Interviewer: The target is ribonuclease VapC40 from Mycobacterium tuberculosis, with this sequence: MIAPDTSVLVAGFATWHEGHEAAVRALNRGVHLIAHAAVETYSVLTRLPPPHRIAPVAVHAYLADITSSNYLALDACSYRGLTDHLAEHDVTGGATYDALVGFTAKAAGAKLLTRDLRAVETYERLRVEVELVT

The starting antibody Fv, numbered sequentially along its heavy chain (HC) and light chain (LC), is: VH: QVQLVQSGAEVKKPGESLKISCKGSGYSSTRRYIGWVRQKPGKGLEWVGIILFSLGYKRYSPSFQGLVTFSADKSSSTAYLQWSSLQASDTAIYYCARRSFFPIPANRAVWGQGTTVTVSS VL: QSVLTQPPSASGTPGQRVTISCSGGSSNIGFYTLNWYQQLPATAPKLLIYNYNFRPSGVSDRFSGSKSGTSASLAISGLQSVDEADYFCAATDISSFITLFGGGTKLTVL

The predicted pose of the binder on its target:
């Protein structure tokens, strides 16, 4: 089981992205979607400056076409325990959301695909299995 | 495997109404979309528009705005293309297609077999 | 209706390489995804190439796609008589879903 983070999902959509071809190849292996990464992808693509701003329905269609499976998400107990893990590992600020994505993948037994070298450090510190898409 | 099965050929007179169908089967979901494409005899392909099942969102080509209506039934995975008043110029083959947007698995890009619509007096 | 231009015909002999062009205005090709479709006589179109140069599984590697400036190209290497068909490019504006088809190219295998 493999699941992309936002960096792969955005690159896979954006035909002008430097990593576009690598991201498309990764997504074509058959992936599951992490709930937070899907929502963040929607946010990023719909707020891009013109002419790259993407219509909401286009992002919806993209996410729906990647998989018909339910999103991977932490259950309520695991979500409640997330801040304990963050505090234990000194994960702060924006890295909180990387950790949410990483723990969601780990809880589902999924290897996380990423293009974000900064996030790799957080994922590895939290012992999430990671594959860099380059 | 995804398949799109369209309703049978239709022979109509100008002014009559018509509704044709496109039913999805196989690895199907309520989160898919259907595009409609027209091909007049001996001519190329023309985009009619798209409907998203999950949202009921519809986008018509400007050339078809007001001339046709899309609808869908999510429970049966069926999309519909409808005319209130056919014209002889509507004579064509009408395809439905499930198209890949970037960068989805292309093995889900499939076309229906087409519905031949003949409108003549 | 279409702003995508394809040659109306192309030809080649078995074993040759043939290319089919698809050109639009500079704004059309730059922000669109572009697909290539094959239509055999009396059949529905079939996806050959998506997003300029990606080939779906099950499509022969004799088919390839490329992009250069405001143009896209479909290449067919090792031409075979079964490749005789109509070929269409289609561009979709990823922000609006609006799709444009090229006029089609009839390929004849001599």
């Amino acid at each position: 089981m493999i699941a992309p983070d936002t960096s792969v999902l955005v690159a896979g959509f954006a035909t002008w992205h430097e990593g576009h071809e690598a991201a498309v190849r990764a997504l074509n292996r058959g992936v599951h979607l992490i709930a937070h990464a899907a929502v963040e992808t929607y946010s990023v693509l719909t707020r891009l400056p013109p002419p790259h701003r993407i219509a909401p329905v286009a992002v919806h269609a993209y996410l729906a076409d990647i998989t018909s499976s339910n999103y991977l998400a932490l259950d309520a107990c695991s979500y409640r325990g997330l801040t304990d893990h963050l505090a234990e590992h000194d994960v702060t600020g924006g890295a909180t959301y990387d950790a949410l994505v990483g723990f969601t993948a780990k809880a589902a037994g999924a290897k996380l695909l990423t293009r974000d070298l900064r996030a790799v450090e957080t994922y590895e510190r939290l012992r999430v299995e990671v594959e860099l898409v380059t | 495997q995804v398949q799109l099965v369209q309703s049978g050929a239709e022979v109509k007179k100008p002014g009559e109404s018509l509704k044709i169908s496109c039913k999805g089967s196989g690895y199907s979901s309520t989160r898919r979309y259907i595009g409609w494409v027209r091909q007049k005899p001996g001519k190329g392909l023309e985009w009619v528009g798209i409907i998203l099942f999950s949202l009921g969102y519809k986008r018509y080509s400007p050339s078809f705005q007001g001339l046709v209506t899309f609808s869908a039934d999510k429970s049966s995975s069926t999309a519909y293309l409808q005319w209130s008043s056919l014209q002889a110029s509507d004579t064509a083959i009408y395809y439905c297609a499930r198209r890949s947007f970037f960068p989805i698995p292309a093995n889900r890009a499939v076309w229906g077999q087409g519905t031949t619509v003949t409108v003549s007096s | 209706q279409s702003v995508l231009t394809q040659p109306p015909s192309a030809s080649g002999t078995p074993g040759q390489r043939v290319t089919i062009s698809c050109s639009g205005g500079s704004s059309n090709i730059g922000f669109y995804t572009l697909n290539w479709y094959q239509q055999l006589p009396a059949t529905a179109p079939k996806l050959l190439i998506y997003n300029y140069n990606f080939r779906p599984s099950g499509v022969s590697d004799r088919f390839s796609g490329s992009k250069s400036g405001t143009s896209a190209s479909l290449a067919i290497s090792g031409l075979q008589s079964v490749d005789e068909a109509d070929y269409f490019c289609a561009a979709t504006d990823i922000s609006s879903f609006i799709t444009l088809f090229g006029g089609g190219t009839k390929l004849t295998v001599l």

Designer: All structures and binding effects here are computed predictions, not measurements.

Interviewer: The first mutant has asparagine in place of HC Arg99, serine in place of LC Phe31 and leucine in place of LC Phe97. What happens?

Designer: Arg99 grazes target Asp65, Phe31 lies against target Pro51 and His52, and Phe97 covers target Val57, Ala58 and Ala61. The edits are predicted to be harmless, and the start remains the working design. Only the leucine keeps a contact, with Ala58, so the lost packing seems dispensable here.

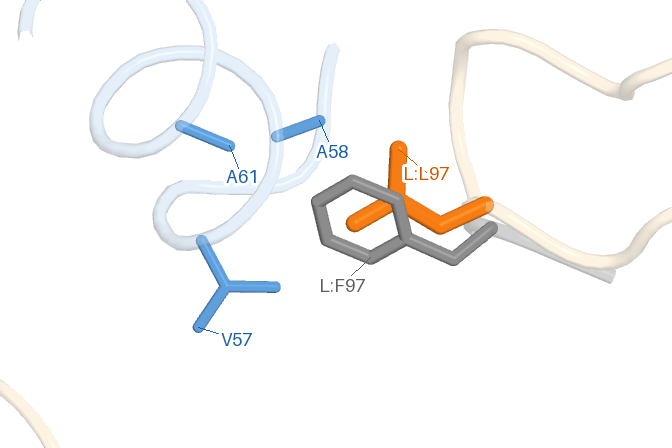
Leucine in place of LC Phe97 near target Val57, Ala58 and Ala61, with the old side chain gray, the new orange and the target blue. Dashes in these pictures mark polar contacts in a single prediction; the discussion ignores those that don't recur across predictions.

Interviewer: What about asparagine in place of HC Tyr27, valine in place of HC Phe101 and lysine in place of HC Phe102?

Designer: Tyr27 has no stable contact, Phe101 brushes target Ala61 and Asp65, and Phe102 meets target Thr15. This is a far poorer predicted binder, with no reliable placement. Losing two aromatic rings from HC CDR3 may be responsible.

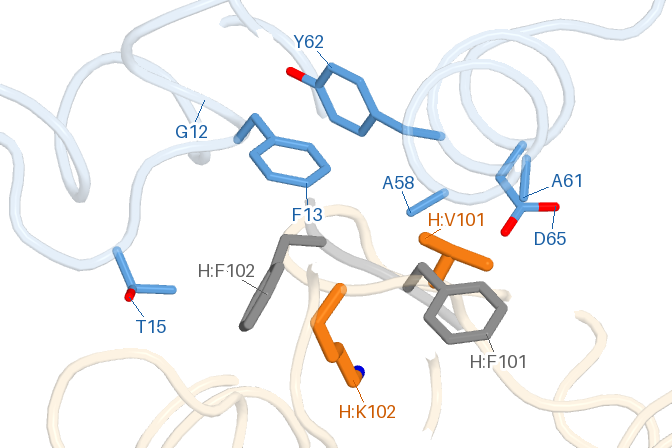
The HC Phe101 and Phe102 edits near target Thr15, Ala61 and Asp65.

Interviewer: And glutamate in place of HC Phe102, threonine in place of HC Arg108 and phenylalanine in place of LC Ile94?

Designer: Phe102 touches target Thr15, Ile94 touches target Phe13, and Arg108 lacks a partner. Predicted binding diminishes sharply, and no dependable pose emerges. Position 102 may dislike charge, though neither edit there comes alone.

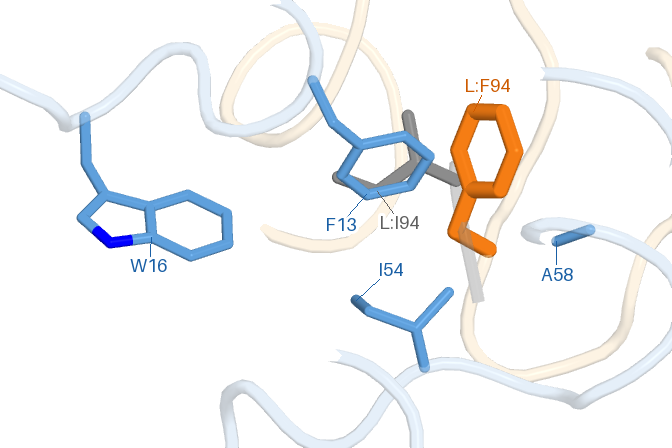
Phenylalanine in place of LC Ile94 near target Phe13, Trp16 and Ile54.

Interviewer: Valine in place of HC Ile104, with serine in place of LC Tyr50?

Designer: Ile104 rests on target Asp65 and Ile66, while Tyr50 hydrogen-bonds to target Asn28. The pair is predicted to be tolerated but is not kept. Valine reaches target Val24, Leu27 and Ile66, perhaps offsetting the lost hydrogen bond.

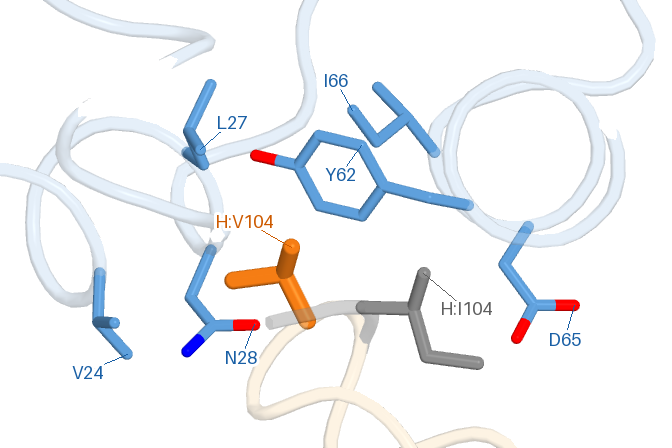
Valine in place of HC Ile104 near target Val24, Leu27 and Ile66.

Interviewer: Histidine in place of LC Phe54, with leucine in place of LC Phe97?

Designer: Phe54 lies on target Glu21 and Val24, and Phe97 on target Val57, Ala58 and Ala61. Predicted binding is about the same, so the working design stays. Histidine keeps Val24 and hydrogen-bonds to Glu21, plausibly suiting this partly polar spot. Leucine retains only Ala58.

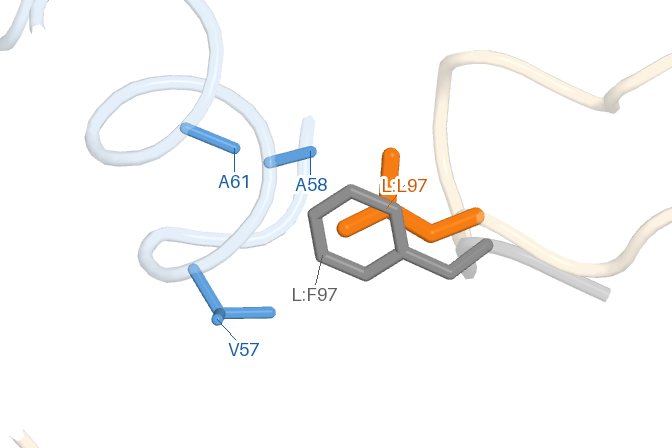
Leucine in place of LC Phe97 beside target Val57, Ala58 and Ala61.

Interviewer: What comes of aspartate in place of HC Ser28 and leucine in place of HC Arg108?

Designer: Neither old residue touches the target consistently. The mutant is a better predicted binder and becomes the working design. Asp28 only skims target Ser68 and Leu108 has no partner, but the antibody shifts. HC Arg32 gains a salt bridge to target Asp65, and HC Phe101 reaches target Ala58. The benefit is probably indirect.

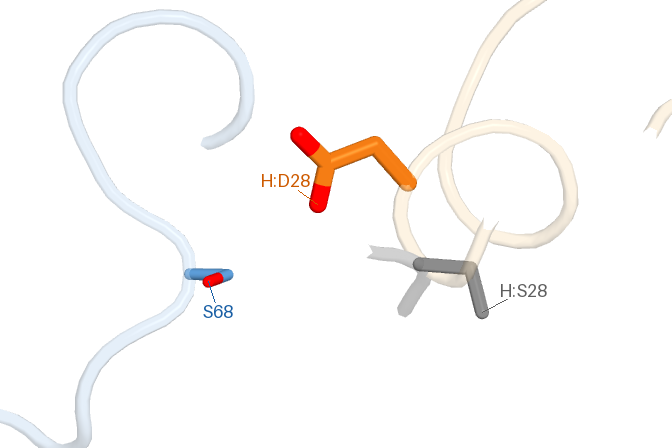
Aspartate in place of HC Ser28 near target Ser68.

Interviewer: Histidine in place of HC Arg32, plus valine in place of HC Ile104?

Designer: Arg32 pairs with target Asp65 and hydrogen-bonds to the backbone of target Ala64, while Ile104 now has no partner. The edits are predicted to be harmful. Neither replacement makes lasting contact, and shorter, mostly neutral histidine probably cannot supply the salt bridge.

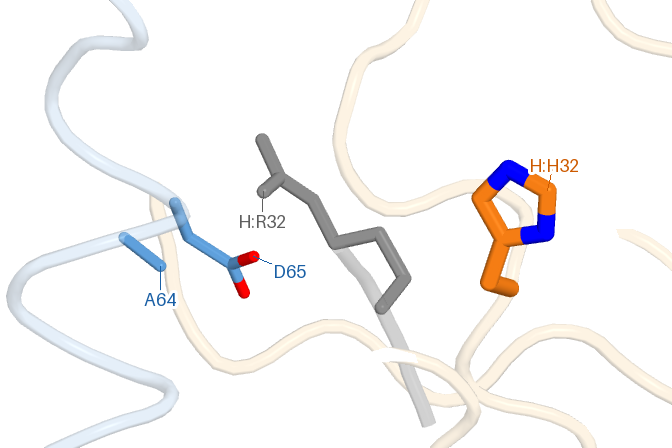
Histidine in place of HC Arg32 near target Ala64 and Asp65.

Interviewer: Leucine in place of HC Arg32, and arginine in place of LC Tyr32?

Designer: Arg32 holds target Ala64 and Asp65. Tyr32 nestles against target Phe13, Thr15 and Trp16, with hydrogen bonds to the first two. By the model, this mutant is less likely to bind. Both positions disengage, so either the lost charge pair or the lost aromatic packing could explain it.

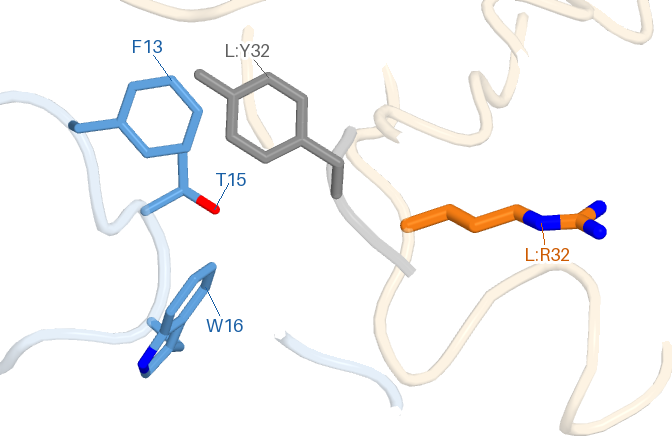
Arginine in place of LC Tyr32 near target Phe13, Thr15 and Trp16.

Interviewer: Serine in place of HC Leu52, tyrosine in place of HC Phe102 and threonine in place of LC Tyr32?

Designer: Leu52 grazes target His60, and Tyr32 covers target Phe13, Thr15 and Trp16. Phe102 now sits among target Val24, Leu27, Asn28, Tyr62, Asp65 and Ile66. The combination is predicted to be very damaging, leaving the pose uncertain. A hydroxyl may fit that largely hydrophobic pocket badly, though losing Tyr32 could matter as much.

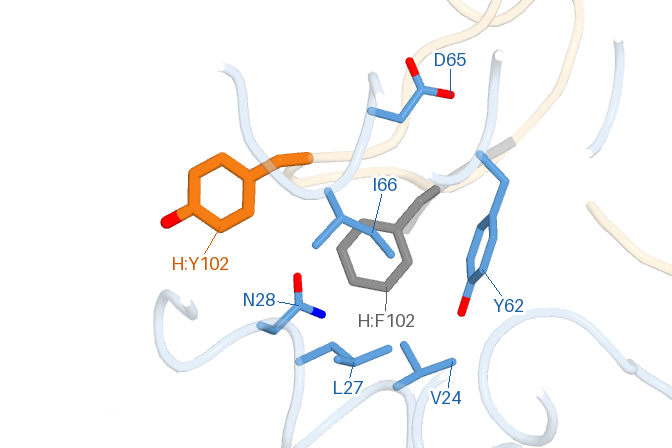
Tyrosine in place of HC Phe102, overlaid on the earlier pose near target Leu27, Tyr62 and Ile66.

Interviewer: Isoleucine in place of HC Phe101, with serine in place of LC Phe31?

Designer: Phe101 lies against target Ala58, Ala61 and Tyr62, and its backbone bonds to target Asp65. Phe31 skims target Pro51 and His52. The result is a much poorer predicted binder. The pose moves, Ser31 meets target Trp16, Ile101 disengages, and HC Phe102 loses target Val24, Leu27 and Tyr62. Ser31 is tolerated in the first mutant, so suspicion falls on Ile101.

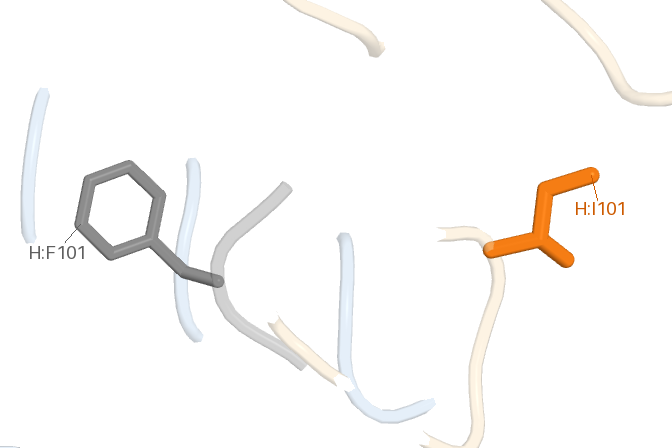
Isoleucine in place of HC Phe101, with the old binder overlaid on the new pose and no target residue close enough to show.

Interviewer: Histidine in place of HC Arg32, valine in place of HC Ile104 and valine in place of LC Gly30?

Designer: Only Arg32 has steady contacts, with target Ala64 and Asp65. Together these edits are predicted to boost binding, and all enter the working design. The HC pair alone is predicted to be harmful, so Val30 makes the difference here, although it merely brushes target Pro51. His32 and Val104 have no partners. In the shifted pose, HC Arg31 hydrogen-bonds to the backbone of target Ala64 and Thr67, perhaps compensating for Arg32.

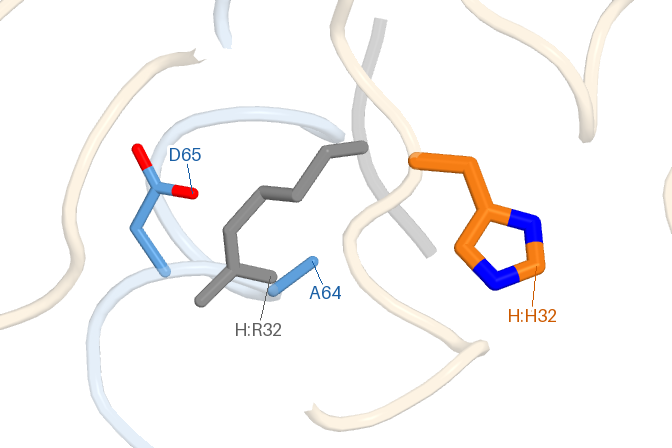
Histidine in place of HC Arg32 beside target Ala64 and Asp65.

Interviewer: Asparagine in place of HC Arg99, glutamate in place of HC Asn107 and leucine in place of LC Phe97?

Designer: Arg99 now forms a salt bridge with target Asp65, Phe97 touches target Ala58, and Asn107 has no partner. Predicted binding diminishes greatly. The antibody shifts, Leu97 meets target Ala55 and Val57, and Asn99 and Glu107 make no stable contact. HC Phe101 and Phe102 also lose contacts with Asp65. Arg99 may matter more now than when it only grazed that acid.

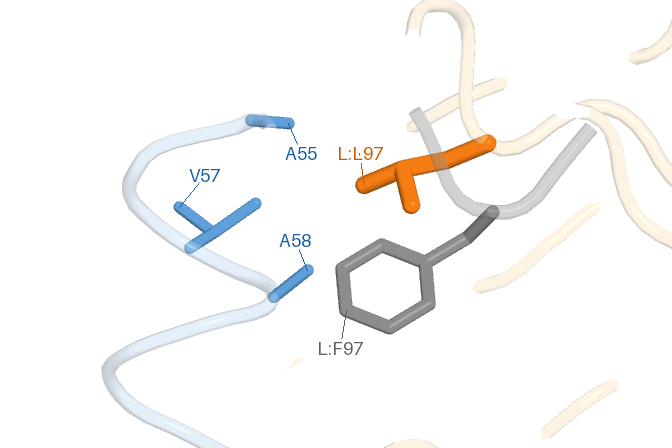
Leucine in place of LC Phe97 near target Ala55, Val57 and Ala58, with the old binder overlaid on the new pose.

Interviewer: Histidine in place of HC Pro103, and arginine in place of LC Asn53?

Designer: Pro103 rests on target Asn28, and Asn53 skims target Glu21. This mutant is a poorer predicted binder. Arg53 gains a salt bridge to Glu21, but His103 disengages and HC Phe102 loses target Leu27, Tyr62 and its backbone bond to target Asp65. Proline's rigidity may help seat its neighbor.

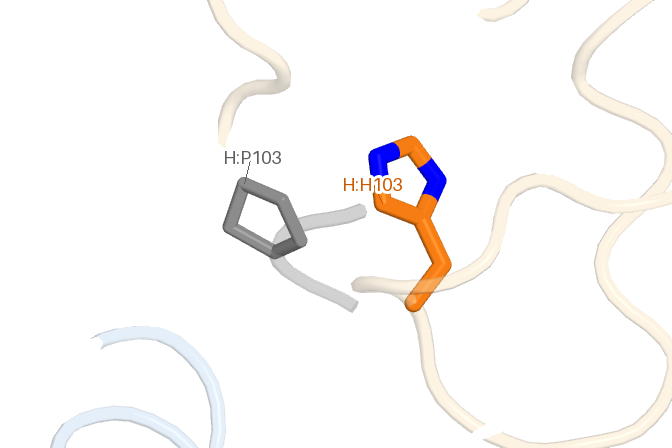
Histidine in place of HC Pro103, with the old binder overlaid on the new pose and no target residue within drawing range.

Interviewer: Arginine in place of HC Leu108, leucine in place of LC Ile94 and asparagine in place of LC Ser95?

Designer: Leu108 has no partner. Ile94 contacts target Phe13, Thr15, Trp16 and Ile54, while Ser95 touches Ile54 and bonds to the backbone of target Ala55. The set is predicted to be damaging. Asn95 bonds to the backbone of target Arg53 and Ala55, but Leu94 only grazes target Ala58. Arg108 skims target Asp65 as HC Arg99 loses its salt bridge. Isoleucine's shape may fit the hydrophobic patch better.

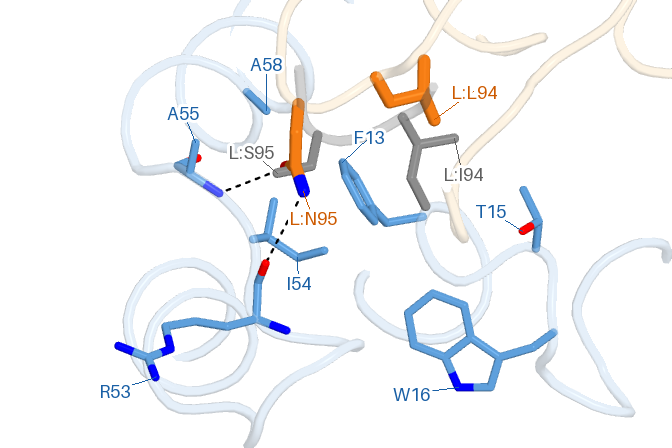
The LC Ile94 and Ser95 edits near target Phe13, Trp16, Ile54 and Ala55.

Interviewer: Asparagine in place of HC Arg99, with arginine in place of HC Leu108?

Designer: Arg99 pairs with target Asp65, and Leu108 has no lasting contact. The model makes this mutant less likely to bind. Asn99 disengages, Arg108 bonds to Asp65's backbone, and the shifted pose costs HC Arg31 its bonds to target Ala64 and Thr67. A backbone bond apparently does not make up for these losses.

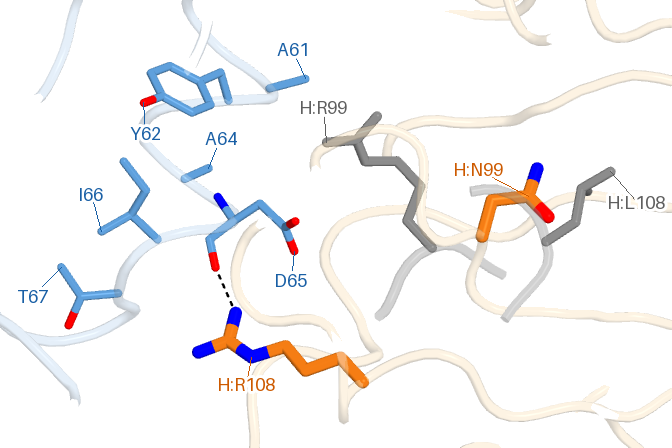
The HC Arg99 and Leu108 edits near target Ala64, Asp65 and Thr67.

Interviewer: Arginine in place of HC Leu55, leucine in place of HC Tyr57 and lysine in place of HC Arg99?

Designer: Leu55 covers target Val57 and His60, Tyr57 also touches Val57, and Arg99 pairs with target Asp65. The edits are predicted to be severely harmful, with no trustworthy pose. Lysine preserves the charge, so arginine's geometry or the packing on Val57 may be what is missing.

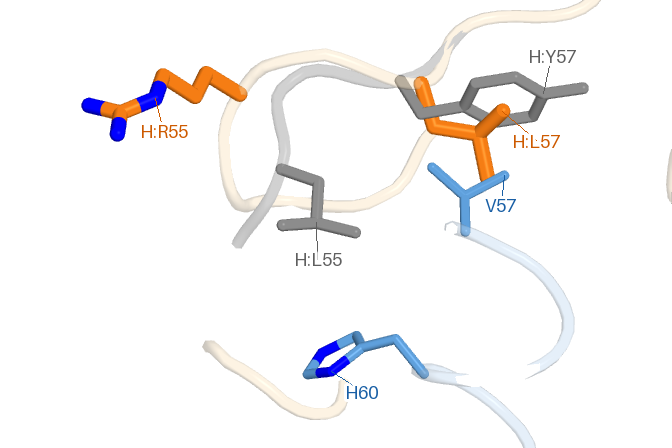
The HC Leu55 and Tyr57 edits, overlaid on the earlier pose near target Val57 and His60.

Interviewer: Which design is best overall?

Designer: The one carrying HC Asp28, His32, Val104 and Leu108 with LC Val30. It is a far better predicted binder than the start, with a moderately confident interface. Its sequence is: VH: QVQLVQSGAEVKKPGESLKISCKGSGYDSTRHYIGWVRQKPGKGLEWVGIILFSLGYKRYSPSFQGLVTFSADKSSSTAYLQWSSLQASDTAIYYCARRSFFPVPANLAVWGQGTTVTVSS VL: QSVLTQPPSASGTPGQRVTISCSGGSSNIVFYTLNWYQQLPATAPKLLIYNYNFRPSGVSDRFSGSKSGTSASLAISGLQSVDEADYFCAATDISSFITLFGGGTKLTVL

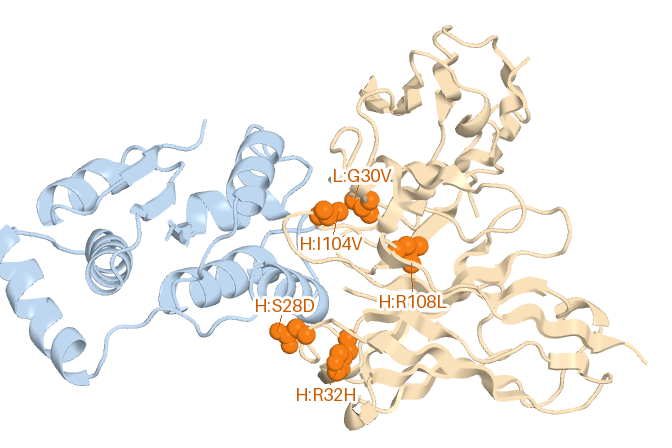
The whole final complex, with the target pale blue, the binder pale orange and the changed side chains as orange spheres.

Interviewer: What does this target want from a binder?

Designer: The predictions favor phenylalanines at HC 101 and 102, the latter against target Leu27, Tyr62 and Ile66, with HC Pro103 alongside. They favor arginine at HC 99 for target Asp65, and at HC 31 for the nearby backbone. HC Leu55 and Tyr57 cover target Val57, while LC Ile94 and probably LC Tyr32 suit the patch around target Phe13 and Trp16. LC 54 and 97 appear more forgiving, at least in the starting pose.

The predictions argue against charged or hydroxyl-bearing side chains at HC 102, aliphatic ones at HC 101, restoring HC Arg108, and trading central packing for a peripheral salt bridge. Because the edits come in groups, these preferences remain inferences.